Side-chain swaps in a minibinder against pyridoxamine 5'-phosphate oxidase

The target was pyridoxamine 5'-phosphate oxidase from Alphaproteobacteria.

Target sequence: MPVCKNITEFTNLQNFLDHGWSGIIRGVADAKSPARHPTLATVSETNAPEIRTVVLRKANQKNSTIQIHTDKTSKKVRDLSINSNGALHIWLPKSRLQIRLNIIAKIQTGSDVKDLWDRVPERSRISYGTVPAPGTPIETPLAYQQPSNSERFAVLKCQVIKIELLHLGLHHIRAQFSASSDWKGTWLAP

Starting binder: MLTKDQFWDAFDEAEPKNLPAFLEALKKKGYDLSEEDLGVTDENFNESLSDEDGALYQFYRRYFED

Here is the predicted structure of the unmutated complex.
């Protein structure tokens, strides 16, 4: 064994990956977890980065997918329709863990999401129908209306293709995992 | 009484990630729960937390009253 300080919390790559996924999955169940509200990055038509907070609705480690609900007319949907590559960032302060995901997003609307729309609570449906569309300039802060509109409901089904974990414990540890390597990990310099 | 943190610690400690290991992790924390109590089986365990209506989510929301 080389002479160096032991990393007592995460010395096995698979355990580290599983720990990262446990944090993500908690965000779906626990509304107070920071993982509930990740930051989503997209690439605009002019190749500029765009970011915003989104709400994590589903996460499945077995098939490496996550799901986000949004308004079809939003900038994030326009960006992903042109370039399906995105990234998600989560910081979990209690765990001292940064989670970075690279994703390929598939946008579903209309009949494909009817069952999900039917389950959206009435009070939440106003999030999917803002007039004018999200991001449109308005004269005053409240110059908009929020009729519910099922045609505006969009589901982002995101295939996770790469995960990077950084744990800021006593010793910093960092690892990367990818679908192309069948989720085998590689330690990285922090 | 089981806390949110204990629940997620047990989930994290379960190795492999399956129902028997999760139940054992809970038992080590002093909570002798069964698959009937949680409403899940080995077959649906991993999916039971991936769907907002999944059985383990329903247990979690019911137990913690969030």
């Amino acid at each position: 064994m080389p002479v160096c300080k032991n990393i007592t919390e995460f010395t096995n790559l698979q355990n580290f990956l599983d720990h990262g996924w446990s944090g993500i999955i908690r965000g779906v169940a626990d509304a107070k977890s920071p993982a509930r509200h990740p930051t989503l990055a997209t690439v605009s038509e002019t190749n500029a980065p765009e970011i915003r907070t989104v709400v994590l609705r589903k996460a499945n480690q077995k098939n490496s997918t996550i799901q986000i609900h949004t308004d079809k007319t939003s900038k994030k949907v326009r960006d992903l329709s042109i370039n399906s590559n995105g990234a998600l960032h989560i910081w979990l302060p209690k765990s001292r863990l940064q989670i970075r995901l690279n994703i390929i997003a598939k946008i579903q609307t209309g009949s494909d999401v009817k069952d999900l729309w039917d389950r959206v609570p009435e009070r939440s449906r106003i999030s999917y129908g803002t007039v004018p569309a999200p991001g449109t300039p308005i004269e005053t802060p409240l110059a908009y209306q929020q009729p519910s509109n099922s045609e505006r409901f969009a589901v982002l089904k995101c295939q996770v293709i790469k995960i990077e974990l950084l744990h800021l414990g006593l010793h910093h540890i960092r690892a990367q995992f990818s679908a192309s390597s069948d989720w085998k990990g590689t330690w990285l310099a922090p | 009484m089981l806390t949110k943190d204990q629940f997620w610690d047990a989930f994290d400690e379960a190795e492999p990630k399956n129902l028997p290991a999760f139940l054992e992790a809970l038992k080590k924390k002093g909570y002798d729960l069964s698959e009937e109590d949680l409403g899940v089986t080995d077959e649906n365990f991993n999916e039971s937390l991936s769907d907002e209506d999944g059985a383990l989510y329903q247990f979690y929301r019911r137990y913690f009253e969030d």

Every outcome here was judged from predicted structures, so structures and outcomes alike were computed rather than measured.

The first variant combined W8R and D51N. In the binder's first helix, W8 had rested against target I25, R26 and A29, while loop residue D51 grazed target K58. The variant ranked far lower than the start. It had no reliable placement on the target. A charged arginine may suit that largely nonpolar patch poorly, though this pair alone could not separate the swaps.

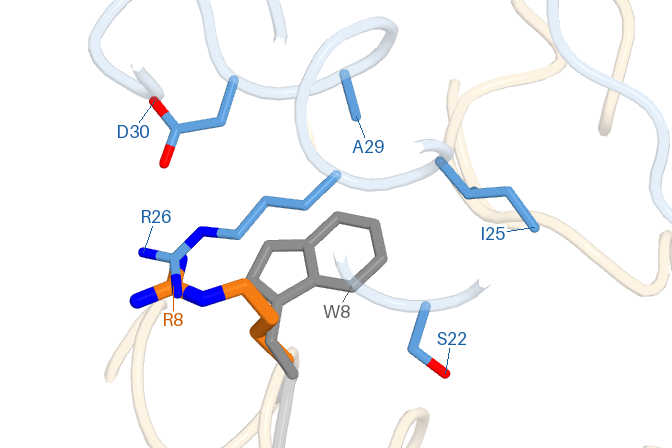
W8R beside target I25, R26 and A29, with the old side chain gray, the new one orange and target residues blue. Each close-up shows one of several predicted models, with close polar atoms joined by dashes; the discussion ignores those that don't recur across predictions.

K4E and D5K reversed neighboring charges on the first helix, where K4 had brushed target R26 and D30, and D5 had formed a salt bridge with target R26. This pair came out behind in the prediction. No dependable pose emerged, possibly because the swaps brought like charges together across the interface.

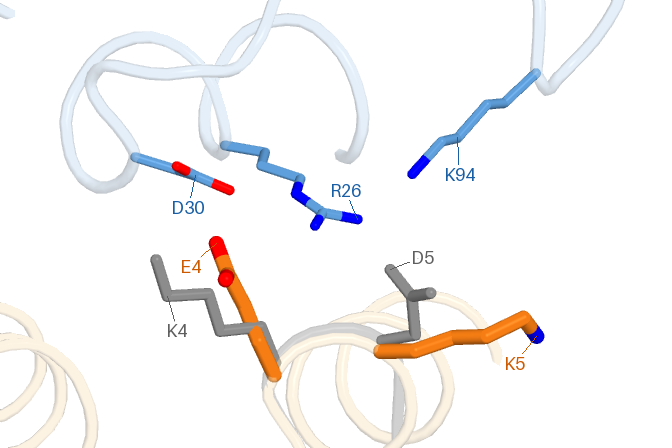
K4E and D5K near target R26, D30 and K94.

E52D shortened a binder loop residue that had lightly touched target R57. The design ranked lower, and its placement was uncertain. Since the charge was unchanged, glutamate's extra reach may have mattered.

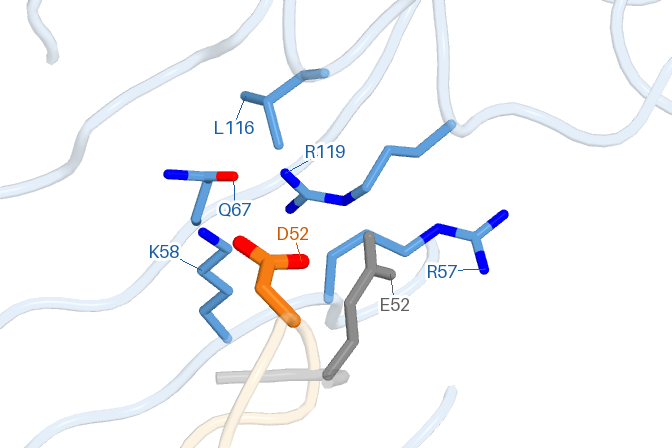
E52D near target R57, K58 and R119.

W8F put a smaller aromatic ring where the binder's tryptophan had lain against target I25, R26 and A29. The prediction put it far behind, with no trustworthy pose. An aromatic ring alone was apparently insufficient, suggesting that this patch needs the broad face of tryptophan.

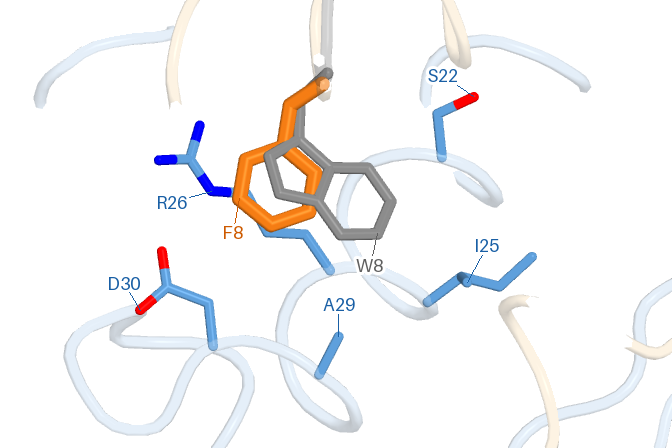
W8F beside target I25, R26 and A29.

The next variant paired F11N with S50Q. On the first helix, F11 had leaned on target S22 and I25, while loop residue S50 contacted target N60 and shared a backbone hydrogen bond with target A59. The ranking stayed about level, and the starting design was kept. In a shifted pose, N11 hydrogen-bonded to target S22, and Q50 only skimmed the surface. Binder K4 met target D30, and binder D5 and E47 gained salt bridges to target K94 and K62, respectively, perhaps offsetting the lost packing.

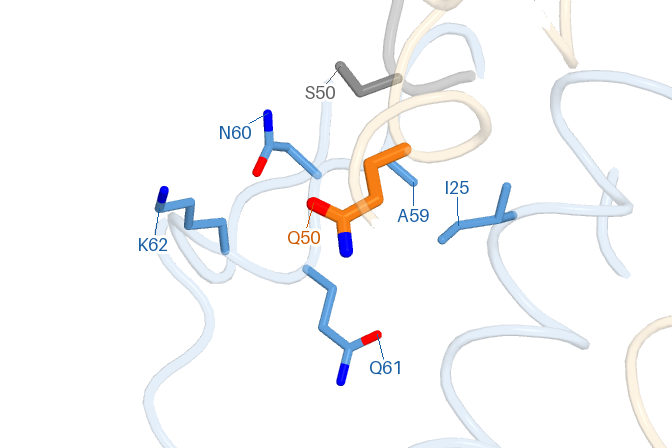
S50Q near target I25, A59, N60, Q61 and K62.

D51N was then tried alone, removing the charge from the loop residue that had grazed target K58. It came out far ahead in the prediction and became the best design so far. N51 settled against target K58, and binder S50 gained a further hydrogen bond to the backbone of target A59. The neutral amide probably let the loop sit closer, even though an acid might seem the natural partner for lysine. This also pointed to W8R as the harmful swap in the first variant.

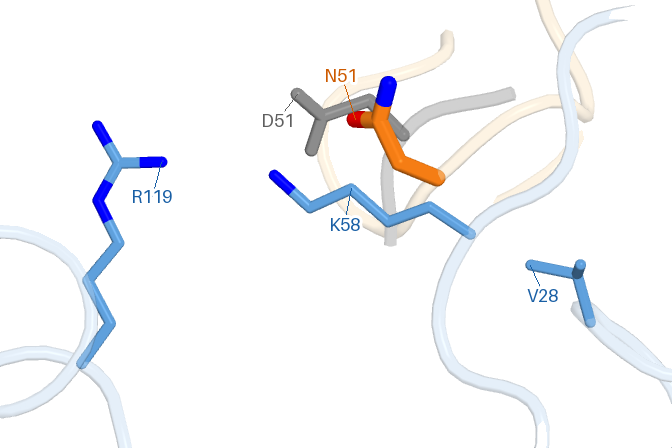
D51N near target V28, K58 and R119.

With N51 carried forward, D12I and L49V came next. On the first helix, D12 had formed a salt bridge with target K5, hydrogen-bonded to target H19 and touched target S22. Loop residue L49 had made only glancing contact with target I25, V28 and A29. The variant ranked far lower and could not be placed reliably. Isoleucine cannot supply aspartate's polar bonds, a plausible cause, although the shorter valine may have contributed.

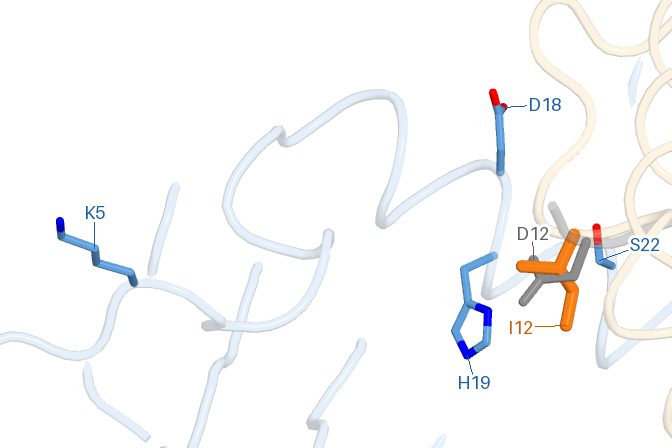
D12I near target K5, H19 and S22.

P16S and N46S changed binder loop residues that had no consistent contact with the target. Together they ranked higher, and both were kept in the best design so far. Neither serine made steady contact, but their neighbors did: binder K17 gained a hydrogen bond to target S22, and binder E47 a salt bridge to target K62. The swaps may have helped the loops present those side chains, though neither could be credited separately.

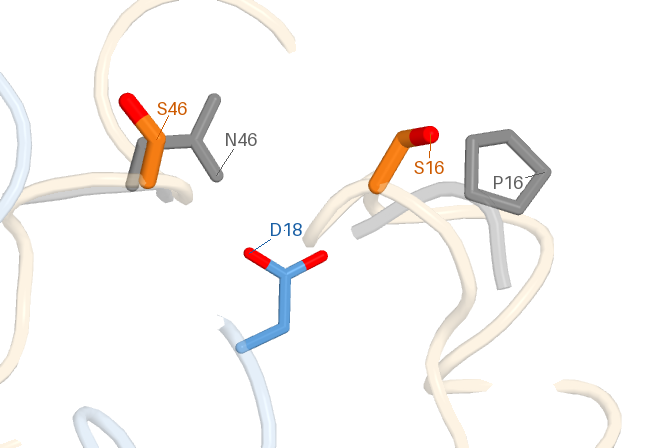
P16S and N46S, shown with target D18.

E47R and N51D altered loop charges. Binder E47 had hydrogen-bonded to target N60 and paired with target K62, while N51 lay against target K58. This variant fell far behind in the prediction. The binder adopted a different pose, with R47 against target D18 and D51 only brushing the surface. Arginine could have been repelled by target K62, but undoing the favorable D51N swap might also explain the drop.

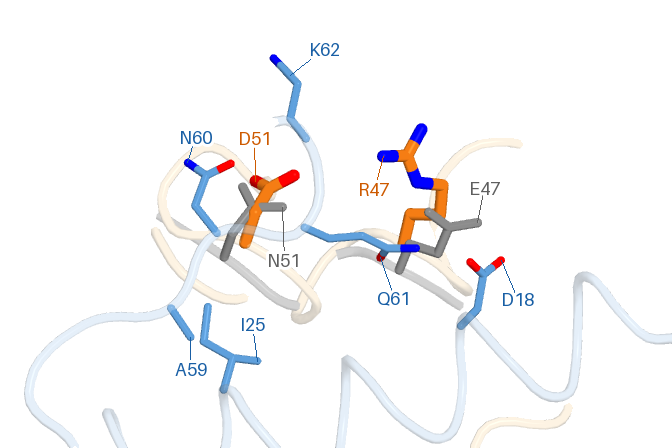
E47R and N51D with target D18, N60, Q61 and K62.

N51F placed a large hydrophobic ring where the binder's asparagine had met target K58. It ranked far lower. F51 still lay against that lysine, but binder E52 lost a salt bridge to target R119. The added bulk may have disturbed the adjoining loop.

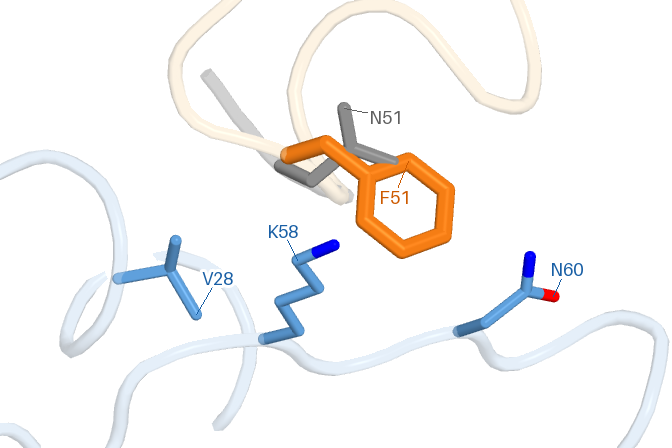
N51F near target V28, K58 and N60.

S16A was combined with Y60W. Binder S16 had no lasting target contact, whereas Y60, on the third helix, sat against target A29 and D30 and hydrogen-bonded to the latter. The prediction left this pair far behind, without a credible pose. Tryptophan is bulkier and lacks tyrosine's hydroxyl, so it may have fitted poorly, but an effect of S16A on the loop could not be excluded.

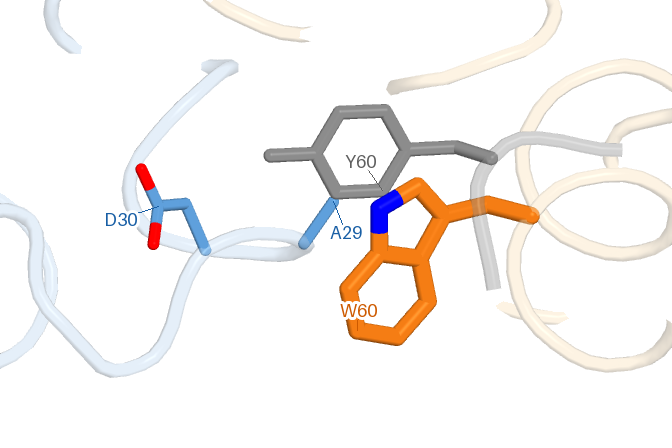
Y60W beside target A29 and D30.

E24A trimmed a residue on the binder's second helix that made no regular contact with the target. The ranking was essentially unchanged, and the swap was not kept. Alanine also stayed clear of the target, which probably explains the tolerance.

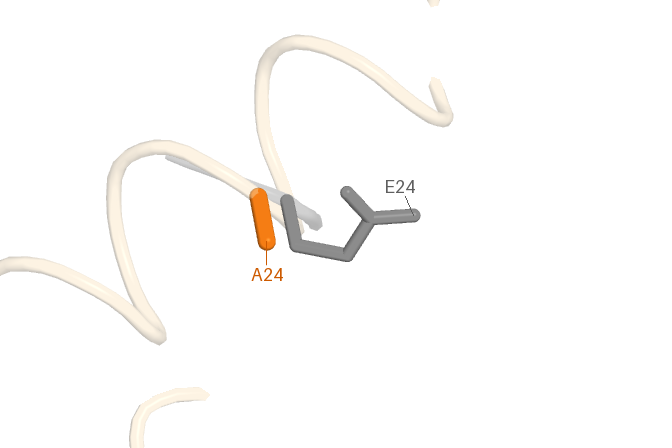
E24A, with no target residue close enough to be drawn.

F11V replaced the first-helix ring that had covered target S22 and I25 with a short, branched side chain. The result ranked far lower. The binder took another pose, in which V11 just reached target R26. Valine offers neither phenylalanine's broad surface nor the hydrogen bond seen with asparagine, and it favors helices only weakly, any of which could have mattered.

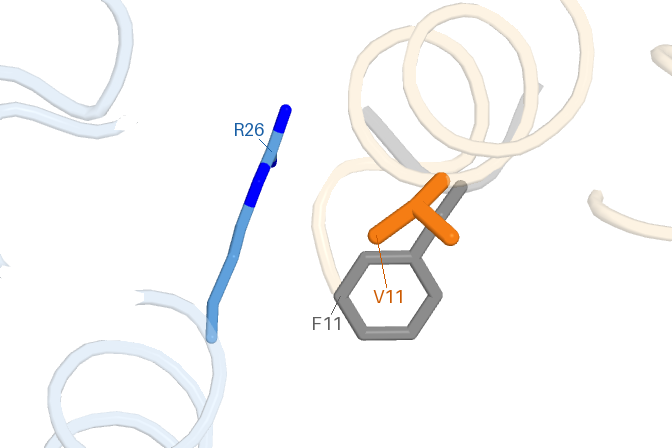
F11V near target R26.

L23I moved the branch point of a second-helix side chain with no persistent target contact. It came out about even with the best design so far and was set aside. I23 likewise stayed off the interface, and the fold apparently accommodated either shape.

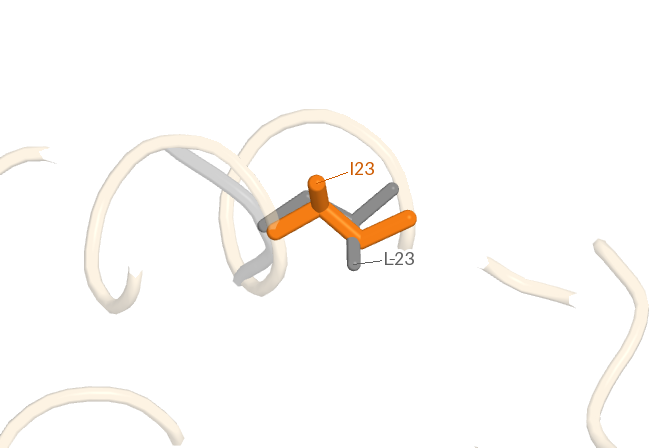
L23I, with no target residue near enough to show.

D5A and F11N both changed the first helix, where D5 had formed salt bridges with target R26 and K94, and F11 had rested on target S22 and I25. The pair came out far behind in the prediction, and its position was unresolved. Losing the acid was a plausible cause, but F11N had been tolerated only alongside S50Q in an earlier design, so either swap could have been responsible.

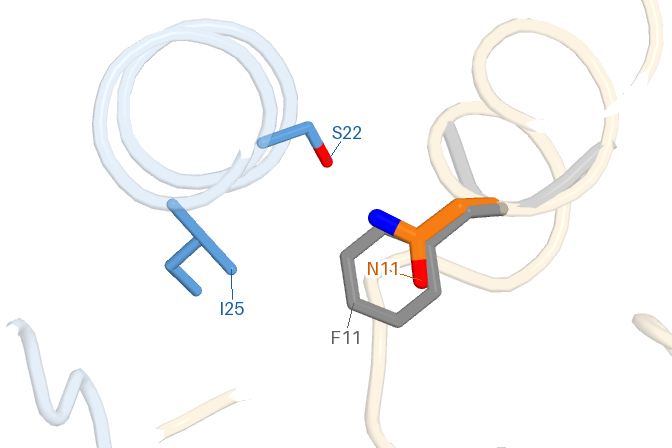
F11N beside target S22 and I25.

F11Y added a hydroxyl to the binder's ring over target S22 and I25, while N51T replaced the loop amide against target K58. This combination ranked far lower. Y11 only grazed target S22, and T51 had no stable contact. Binder K17 now touched target D18, but the salt bridges from binder E47 and E52 to target K62 and R119 were gone. Either swap may have loosened the fit.

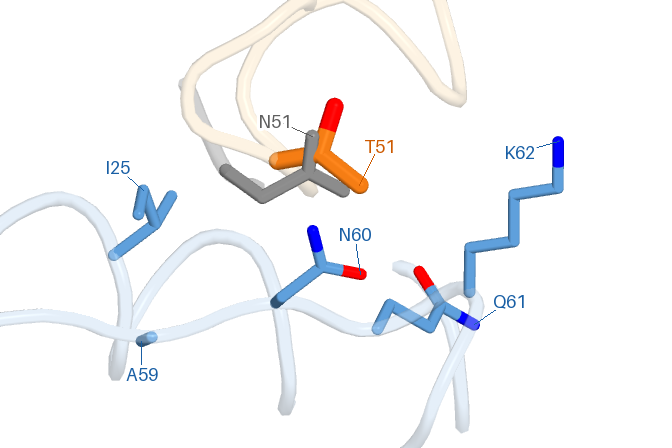
N51T with target I25, A59, N60, Q61 and K62.

K4L and K17R replaced binder lysines. On the first helix, K4 had formed a salt bridge with target D30, and loop residue K17 had hydrogen-bonded to target S22. The variant landed far behind in the prediction, with no convincing placement. Leucine cannot pair with an acid, and arginine's larger head may not fit where lysine did, but their effects were not separated.

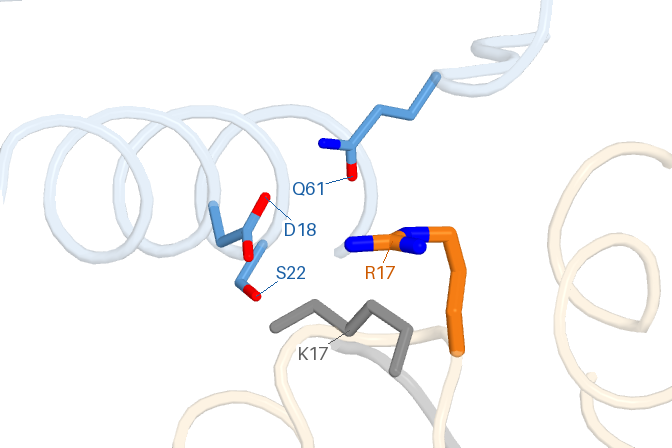
K17R near target D18, S22 and Q61.

W8E was paired with S50V. Binder W8 had covered target I25, R26 and A29, while S50 touched target N60 and hydrogen-bonded to the backbone of target A59. The design ranked far lower, and no reliable pose was found. Glutamate probably could not replace tryptophan's nonpolar surface, and valine lacks serine's hydroxyl, so both may have contributed.

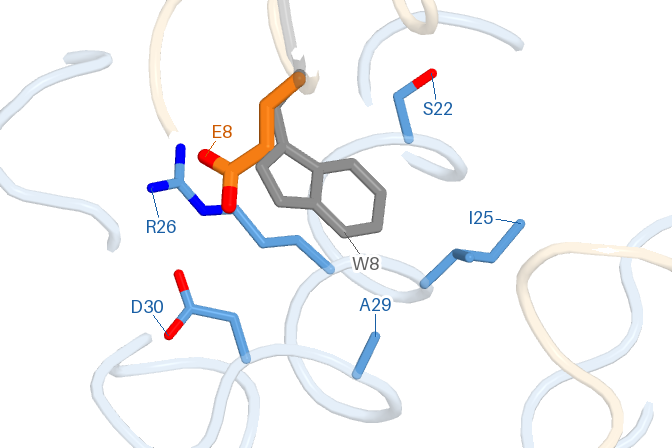
W8E beside target I25, R26 and A29.

The best design overall carried P16S, N46S and D51N. It ranked far higher than the start, and its interface was predicted with confidence.

Final binder: MLTKDQFWDAFDEAESKNLPAFLEALKKKGYDLSEEDLGVTDENFSESLSNEDGALYQFYRRYFED

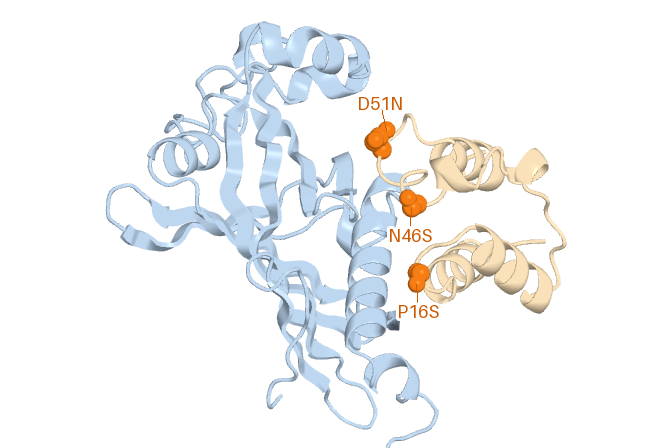
The whole final complex, with the target pale blue, the binder pale orange and the side chains from P16S, N46S and D51N as orange spheres.

The predictions favored a binder that covered the target helix from S22 to A29 with aromatic side chains. Binder W8 over target I25, R26 and A29 was the clearest case, since even phenylalanine ranked far lower. Binder F11 covered target S22 and I25, while binder Y57, which was never swapped, and Y60 extended the coverage across target V28 to D30.

Around that patch, the favored design had complementary polar groups: binder K4 for target D30, D5 for target R26 and K94, D12 for target H19, K17 for target S22, E47 for target K62, and E52 and D53 for target R119. Most of these were changed only in pairs, and D53 not at all, so their individual importance remained uncertain. Along the target strand from K58 to N60, the predictions favored a binder loop with serine at 50 making backbone hydrogen bonds and, above all, asparagine at 51. Serines at binder positions 16 and 46 helped as a pair, apparently indirectly.

The predictions argued against shrinking binder W8, putting valine at 11, shortening E52, or placing an acid or a bulky ring at 51. Less directly, they also argued against removing or reversing the binder charges that paired with the target.